Designing an antibody Fv against a PASTA domain-containing protein

The target, from a Hyphomicrobiales PASTA domain-containing protein: MPAAPPSAAAFQLVAADCYAIGQQVAAEQGGTLAKASPDTEGGQPVCRIVVLLPGKDGQRPRRTEIVVPAN

The starting antibody Fv: VH: EVQLVESGGGLVQPGGSLRLSCAASGFTISDAYIHWVRQAPGKGLEWVAYIDPDADDTSYADSVKGRFTISADTSKNTAYLQMNSLRAEDTAVYYCARTKHTGGGIRTGAFDYWGQGTLVTVSS VL: DIQMTQSPSSLSASVGDRVTITCRASQSIIFFLAWYQQKPGKAPKLLIYSAALLQSGVPSRFSGSRSGTDFTLTISSLQPEDFATYYCQQNRGGQSITFGQGTKVEIK

Predicted structure:
Amino acid sequence: MPAAPPSAAAFQLVAADCYAIGQQVAAEQGGTLAKASPDTEGGQPVCRIVVLLPGKDGQRPRRTEIVVPAN
Amino acid sequence: EVQLVESGGGLVQPGGSLRLSCAASGFTISDAYIHWVRQAPGKGLEWVAYIDPDADDTSYADSVKGRFTISADTSKNTAYLQMNSLRAEDTAVYYCARTKHTGGGIRTGAFDYWGQGTLVTVSS
Amino acid sequence: DIQMTQSPSSLSASVGDRVTITCRASQSIIFFLAWYQQKPGKAPKLLIYSAALLQSGVPSRFSGSRSGTDFTLTISSLQPEDFATYYCQQNRGGQSITFGQGTKVEIK
Repeated sequence: MPAAPPSAAAFQLVAADCYAIGQQVAAEQGGTLAKASPDTEGGQPVCRIVVLLPGKDGQRPRRTEIVVPAN
Repeated sequence: EVQLVESGGGLVQPGGSLRLSCAASGFTISDAYIHWVRQAPGKGLEWVAYIDPDADDTSYADSVKGRFTISADTSKNTAYLQMNSLRAEDTAVYYCARTKHTGGGIRTGAFDYWGQGTLVTVSS
Repeated sequence: DIQMTQSPSSLSASVGDRVTITCRASQSIIFFLAWYQQKPGKAPKLLIYSAALLQSGVPSRFSGSRSGTDFTLTISSLQPEDFATYYCQQNRGGQSITFGQGTKVEIK
């Protein structure tokens, strides 16, 4: 298929893919999804996933960042 | 520069004890997970334990549960592995390693820096 | 626990060859897999994280891929300094960590 110019719908679809990936990552880590955003690392398209892991009693949640392939 | 330096290995009789140290520099260990991984002579890598020093959260491989204790002293930027009731099958080079960091926080899973290892020999 | 079956256990290849090493997970680990290179007498070195992302400073001839629970490390053109043992590692969060058995790559 020919490449279409970028659009708001195409951007939102890529962001929604990272959100779905982020939800799965958060579940596997036992935490809560805080952020999922498309990005580039070393020329590769990635999803940058931020998960908040629960703390022990009296401690605040810990922030963990996980970078995964976007495709 | 990030560095991890293990120490405390040596020769010990079965049933004996050793304490290994993993001294970190170039980063604060409370911002990382610290792992111990061992390698018996001529064999593959075996994960042993981890600690999240900030949350005092730990986990152990089944082969060492009840015998080994991982701990950290954040004021010395050092993690420890207390090994009790040692057996011949615990003979290995012991590496400490940290989880991969990103600019926004701790990246779990992959070990981007490893120490050079310290040899533990359990022999009668 | 999640078992990682790595193959082959050893291989011989010539400089310039394309080399492929595989790991299969006993259950889904999504992309929670890393590849390490270890030379004799040295600590392991991270090559690939998150199944397919190249670690900073690692030559681009190394690449990783995933198909379901099958993971592949590829060296597109083997160099003399690539003579080493390679390990995969599953690191699915909250679980114990396991390594594959290793693949020794020897130069013919």

Numbering runs sequentially along each chain, and antibody residues are marked heavy or light. Nothing here has been measured: the structures and all effects on binding are a model's predictions.

At the start, light I30, F31 and F32 in CDR-L1 cover a helical patch made of target I21, Q24, V25 and E28, and light R92 forms a salt bridge with that glutamate. CDR-L2 lies against strands carrying target Q44, V46 and V67 to P69, while aspartates in the heavy chain's CDR-H2 meet target K56 and R62. Each trial alters the working design, meaning the best so far, and is compared with it.

What does light I30V do? It is predicted to destabilize the complex. The CDR-L1 isoleucine rests against target Q24 and E28, whereas valine, one carbon smaller, keeps only the E28 contact. The extra reach probably helps cover the helix, and isoleucine stays.

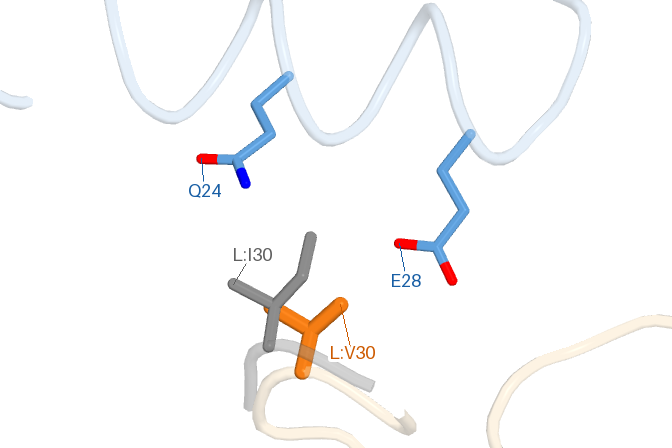
Light I30V beside target Q24 and E28, with the old side chain in gray, the new one in orange and target residues in blue. Each close-up shows one of several predicted models, with close polar atoms joined by dashes; the text goes by what most predictions agree on, which may be fewer bonds.

How does heavy G105S + light I30V fare? Predicted binding is weaker. Light V30 again gives up target Q24, and light F31 also loses its packing against target I21. In CDR-H3, glycine grazes target E65, and serine only brushes R63 and T64. The valine is unfavorable alone, so the serine need not be at fault, but it brings no rescue. Neither is kept.

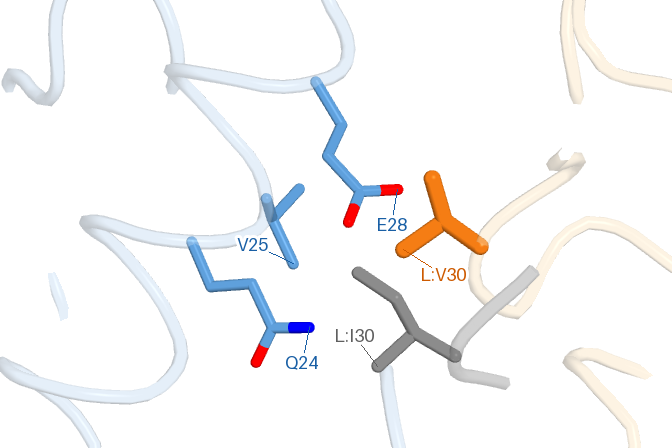
Light I30V with target Q24, V25 and E28.

What follows from light Y49L? The variant scores far below the working design and is dropped. This framework tyrosine, just before CDR-L2, hydrogen-bonds to target E41. Leucine has neither the hydroxyl nor the aromatic ring, and either loss could matter. The variant cannot be placed reliably on the target, so its contacts are unknown.

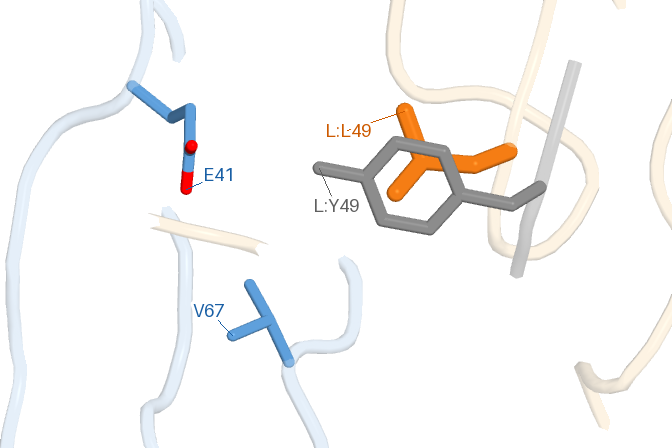
Light Y49L with target E41 and V67.

What happens with light L53F? It is predicted to destabilize the complex greatly. The CDR-L2 leucine nestles among target Q44, V46, V67, V68 and P69, a largely nonpolar strand surface. Phenylalanine is also nonpolar, but its larger, rigid ring may not match that shape. No dependable bound structure emerges to confirm this, and leucine remains.

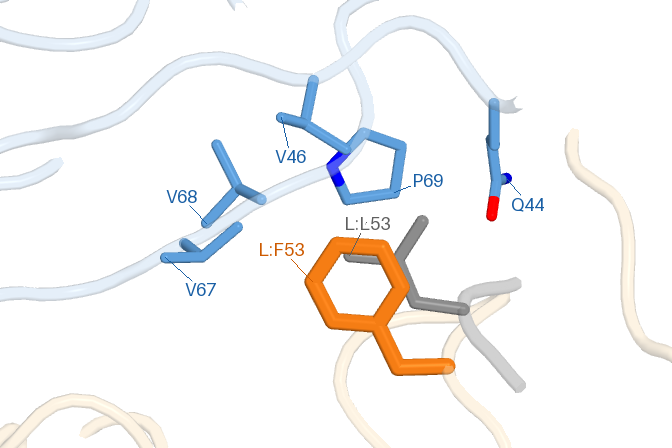
Light L53F with target Q44, V46, V67, V68 and P69.

Does heavy Y33M change anything? Predicted binding is about the same. The CDR-H1 tyrosine only skims the target's own L53, and methionine makes no lasting contact. Little appears to be lost or gained in this setting, and the working design keeps tyrosine.

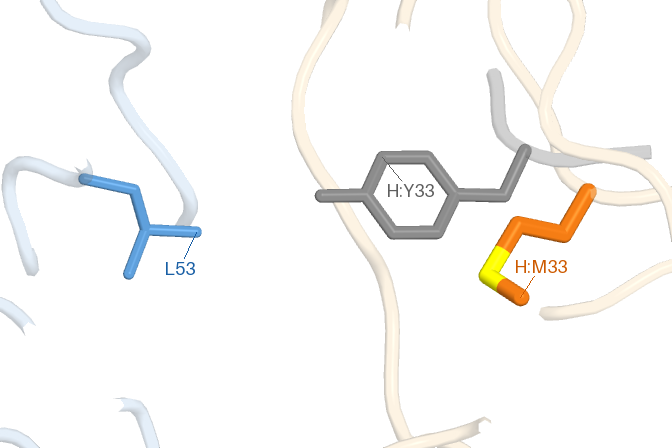
Heavy Y33M with target L53.

Where does light F31K + light G93N land? It scores far below the working design. Light F31 lies against target I21, V25 and V68, while light G93 in CDR-L3 just reaches target E28 and Q29. The variant has no trustworthy bound arrangement. Putting a charged lysine on a nonpolar patch is a plausible cause, but the asparagine's share cannot be separated out. Both are discarded.

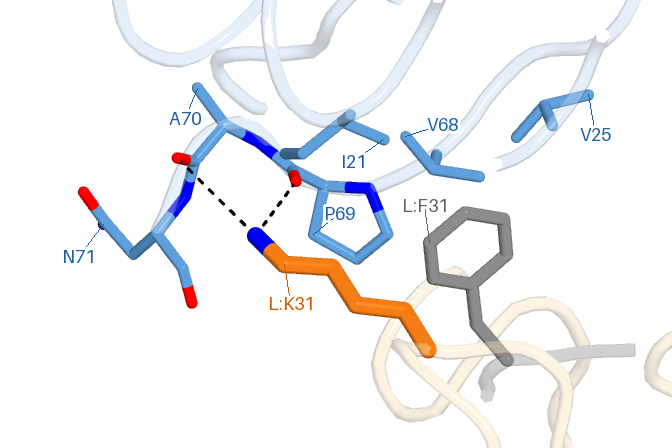
Light F31K with target I21, V25, V68, P69, A70 and N71.

What about heavy R107M + light Y49W? The pair scores about level with the working design and is not adopted. Neither arginine nor methionine at heavy 107 holds a target contact. Tryptophan at light 49 trades the hydrogen bond to target E41 for packing against E41 and V67, while light F31 loses target I21. Set beside the leucine result, this suggests that an aromatic ring matters more at light 49 than the hydrogen bond, although the second substitution clouds the comparison.

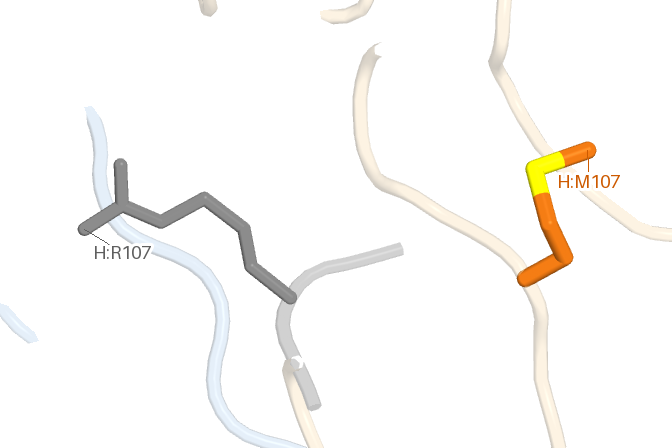
Heavy R107M, with the old binder laid onto the new pose and no target residue near enough to draw.

What is the effect of light L53G? Predicted binding is much weaker. Glycine removes the side chain that sits among target Q44, V46 and V67 to P69, and the model finds no convincing placement for the variant. With phenylalanine also faring badly, the site seems to need both nonpolar bulk and a particular shape. Leucine is retained.

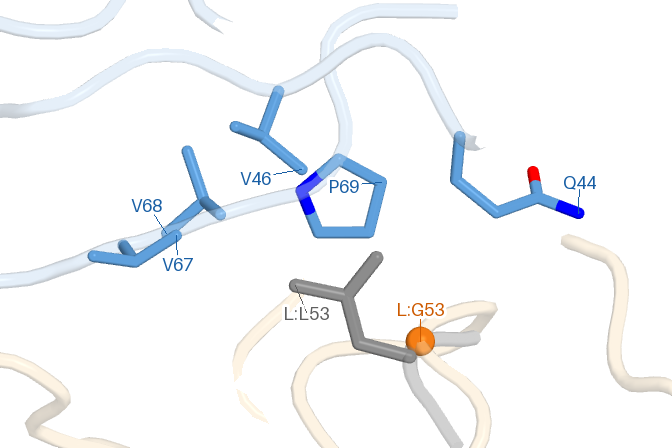
Light L53G with target Q44, V46, V67, V68 and P69.

How does heavy S30T + light G93Y compare? It scores below the working design and is set aside. Heavy 30 has no persistent target contact as serine or threonine. At light 93, where glycine grazes target E28 and Q29, tyrosine packs against target Q29 and L53 and hydrogen-bonds to target R62. These contacts do not explain the decline, and they show that a fuller interface need not score higher.

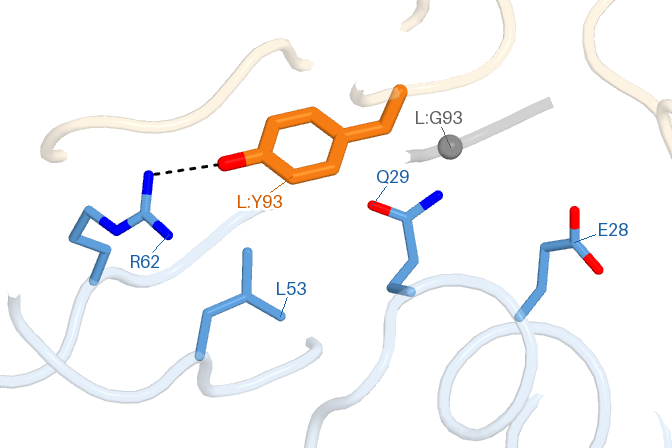
Light G93Y with target E28, Q29, L53 and R62.

What comes of light F31Y + light L33F? The pair is predicted to stabilize the complex, and both substitutions enter the working design. The ring at light 31 leaves target I21 and V25, keeps V68 and picks up P69, while light I30 gains packing against target V25. Light 33 makes no regular target contact before or after, though a larger residue there might reshape CDR-L1 from beneath. The loop may sit better as a whole, but neither substitution can be credited alone.

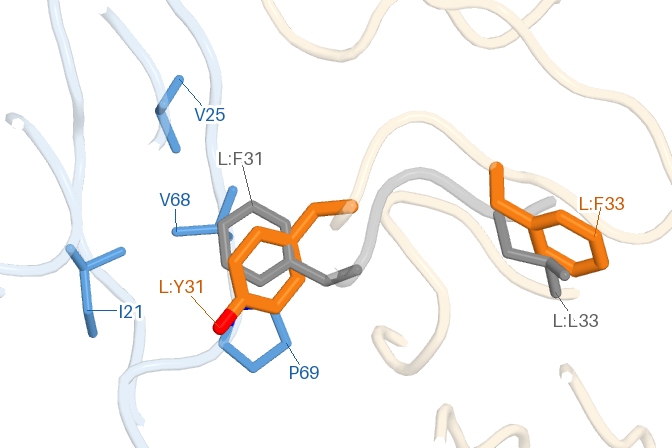
Light F31Y + light L33F with target I21, V25, V68 and P69.

What does light S50K do to the complex? It is predicted to destabilize it severely. Like serine, lysine at this CDR-L2 position hydrogen-bonds to the backbone of target V67, but the antibody shifts. Light I30 gains target Q29, light A52 gains target P69, and light R66 forms a salt bridge with target E28. Meanwhile heavy Y33 loses a hydrogen bond it has in the working design to target R62, and the salt bridges from heavy D52 to target R62 and heavy D57 to target K56 break. Making room for the long lysine apparently costs the heavy chain more than the light chain gains, so serine stays.

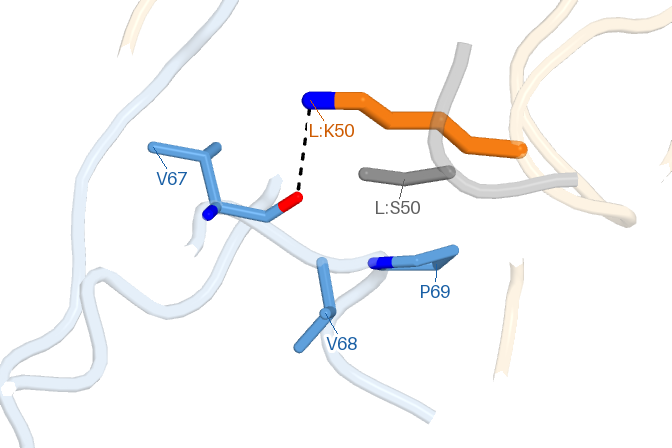
Light S50K with target V67, V68 and P69.

How does heavy T102I turn out? Predicted binding is essentially unchanged. The CDR-H3 threonine hydrogen-bonds to target E65, which isoleucine, lacking a hydroxyl, merely brushes. The backbone hydrogen bond between light A52 and target Q44 also disappears. The contacts do not show why these losses cost so little. Threonine is kept.

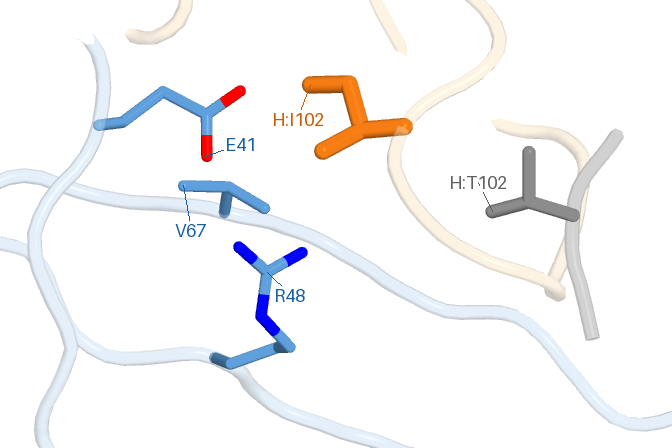
Heavy T102I with target E41, R48 and V67, the old binder laid onto the new pose.

What happens with heavy A55F? Predicted binding is stronger, and the substitution is carried forward. Alanine in CDR-H2 touches target R62; phenylalanine keeps that contact and extends to Q59 in a target loop. An aromatic face can lie against the flat end groups and carbon chains of arginine and glutamine, so the added packing probably accounts for the gain.

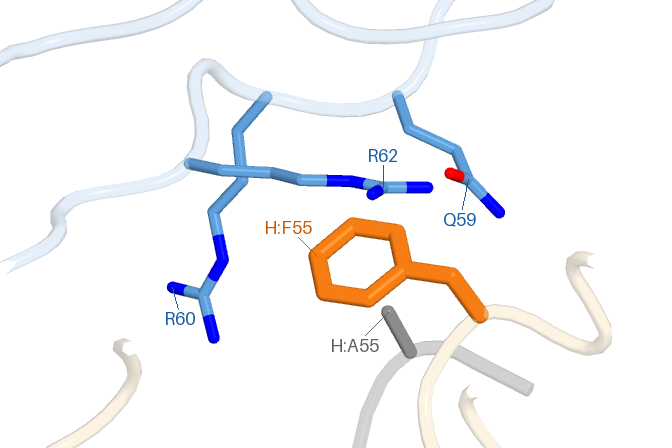
Heavy A55F with target Q59, R60 and R62.

How does light L53F fare in this updated design? It scores far below the working design and is rejected again. Leucine still occupies the patch formed by target Q44, V46 and V67 to P69, and phenylalanine again leaves the bound arrangement uncertain. The changes in other loops do not seem to have made room for a ring here.

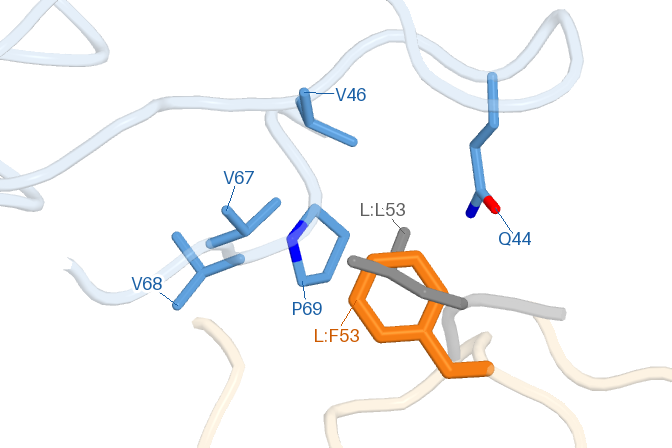
Light L53F beside target Q44, V46, V67, V68 and P69.

What results from heavy D57G + light S50D? Predicted binding is far weaker, and neither is kept. Heavy D57 in CDR-H2 forms salt bridges with target K56 and R62, which glycine cannot make. Light S50 hydrogen-bonds to the backbone of target V67, and aspartate would bring a charge close to nonpolar side chains. Either could be costly, but with both changed and no reliable structure, the blame cannot be divided.

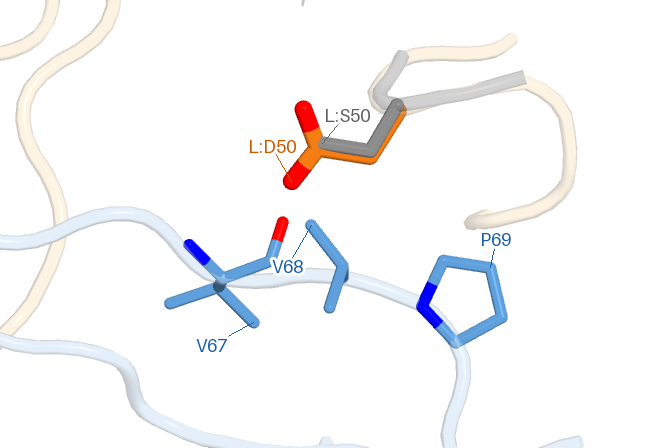
Light S50D with target V67, V68 and P69, the variant laid onto the earlier design's pose.

And heavy D57P + light Y49R? Together they are predicted to destabilize the complex greatly. Light Y49 by now only grazes target E41, and arginine forms a salt bridge with it. Proline at heavy 57, however, gives up the salt bridges to target K56 and R62 and holds no contact in their place. That loss is a likely cause, though a constrained backbone or the missing ring at light 49 could contribute. The pair is dropped.

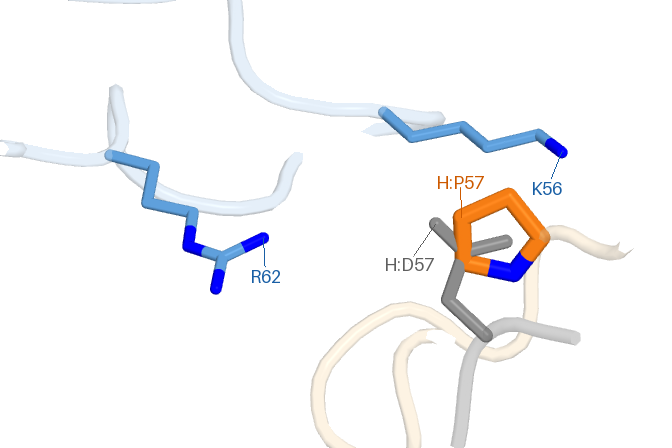
Heavy D57P with target K56 and R62.

Where does light S50V stand? It scores far below the working design, which keeps serine. Valine packs against target V68 and P69 but lacks the hydrogen bond to the V67 backbone, and light A52 loses its backbone bond to target Q44. Since lysine keeps the V67 bond and also fares badly, the position seems to need small size as well as hydrogen bonding.

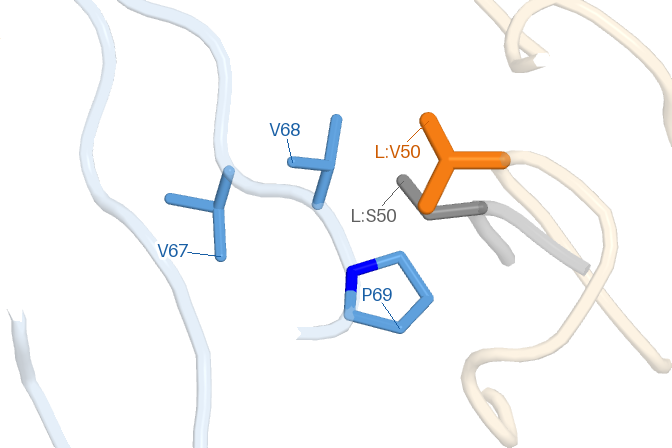
Light S50V with target V67, V68 and P69.

What does light L53G do in the present working design? Predicted binding is again much weaker, and leucine stays. Where leucine covers target Q44, V46 and V67 to P69, glycine scarcely reaches Q44 and P69. Light S50 gains packing against target V68, but light Y31 loses target P69, light A52 loses its bond to target Q44, and even heavy F55 loses target Q59. Such widespread losses suggest that the leucine helps seat the whole antibody.

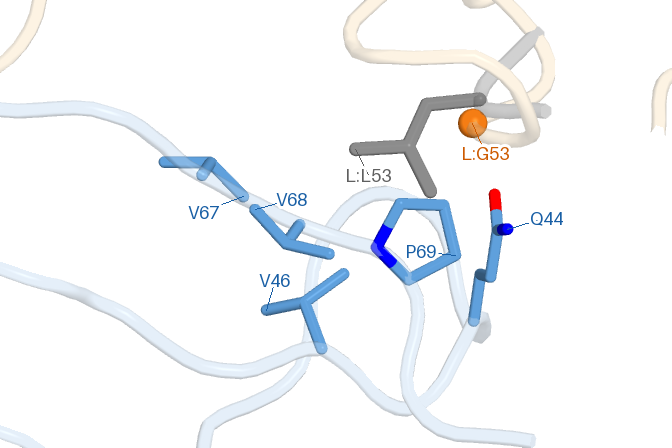
Light L53G beside target Q44, V46, V67, V68 and P69.

The best design overall carries heavy A55F + light F31Y + light L33F. It scores far above the starting design, and its interface is predicted with moderate confidence.

Its sequence: VH: EVQLVESGGGLVQPGGSLRLSCAASGFTISDAYIHWVRQAPGKGLEWVAYIDPDFDDTSYADSVKGRFTISADTSKNTAYLQMNSLRAEDTAVYYCARTKHTGGGIRTGAFDYWGQGTLVTVSS VL: DIQMTQSPSSLSASVGDRVTITCRASQSIIYFFAWYQQKPGKAPKLLIYSAALLQSGVPSRFSGSRSGTDFTLTISSLQPEDFATYYCQQNRGGQSITFGQGTKVEIK

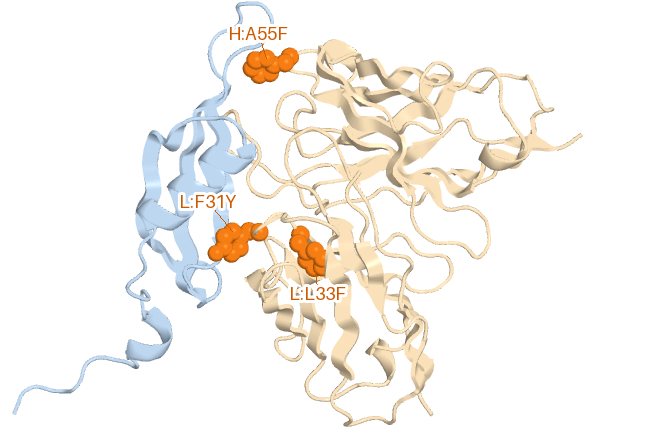
The whole final complex, with the target in pale blue, the binder in pale orange and the side chains that differ from the start as orange spheres.

What, then, does this target want from a binder? The predictions favor a close fit between CDR-L2 and the target's strands. That means leucine at light 53 on the nonpolar patch around target V46 and V67 to P69, a small, neutral serine at light 50 bonding to the target V67 backbone, and backbone bonds from light A52 and L54 to target Q44. An aromatic residue appears to suit neighboring light 49.

Around the helix, they favor isoleucine over valine at light 30 and an aromatic ring at light 31, best as tyrosine paired with phenylalanine at light 33. Light F32 packs against target E28, Q29 and I66, and light R92 pairs with target E28, though neither position is varied. On the heavy side, they favor acidic residues facing the target's basic ones, with heavy D52 meeting target R62 and heavy D57 meeting target K56 and R62, alongside a ring at heavy 55 that reaches target Q59. The hydrogen bond from heavy T102 to target E65 seems dispensable.

The predictions disfavor phenylalanine or glycine at light 53, lysine or valine at light 50, and leucine at light 49. On the weaker evidence of paired substitutions, they also argue against lysine at light 31, aspartate at light 50 and removing the acid at heavy 57. Above all, they favor adding packing where it leaves the CDR-L2 fit and the CDR-H2 salt bridges intact.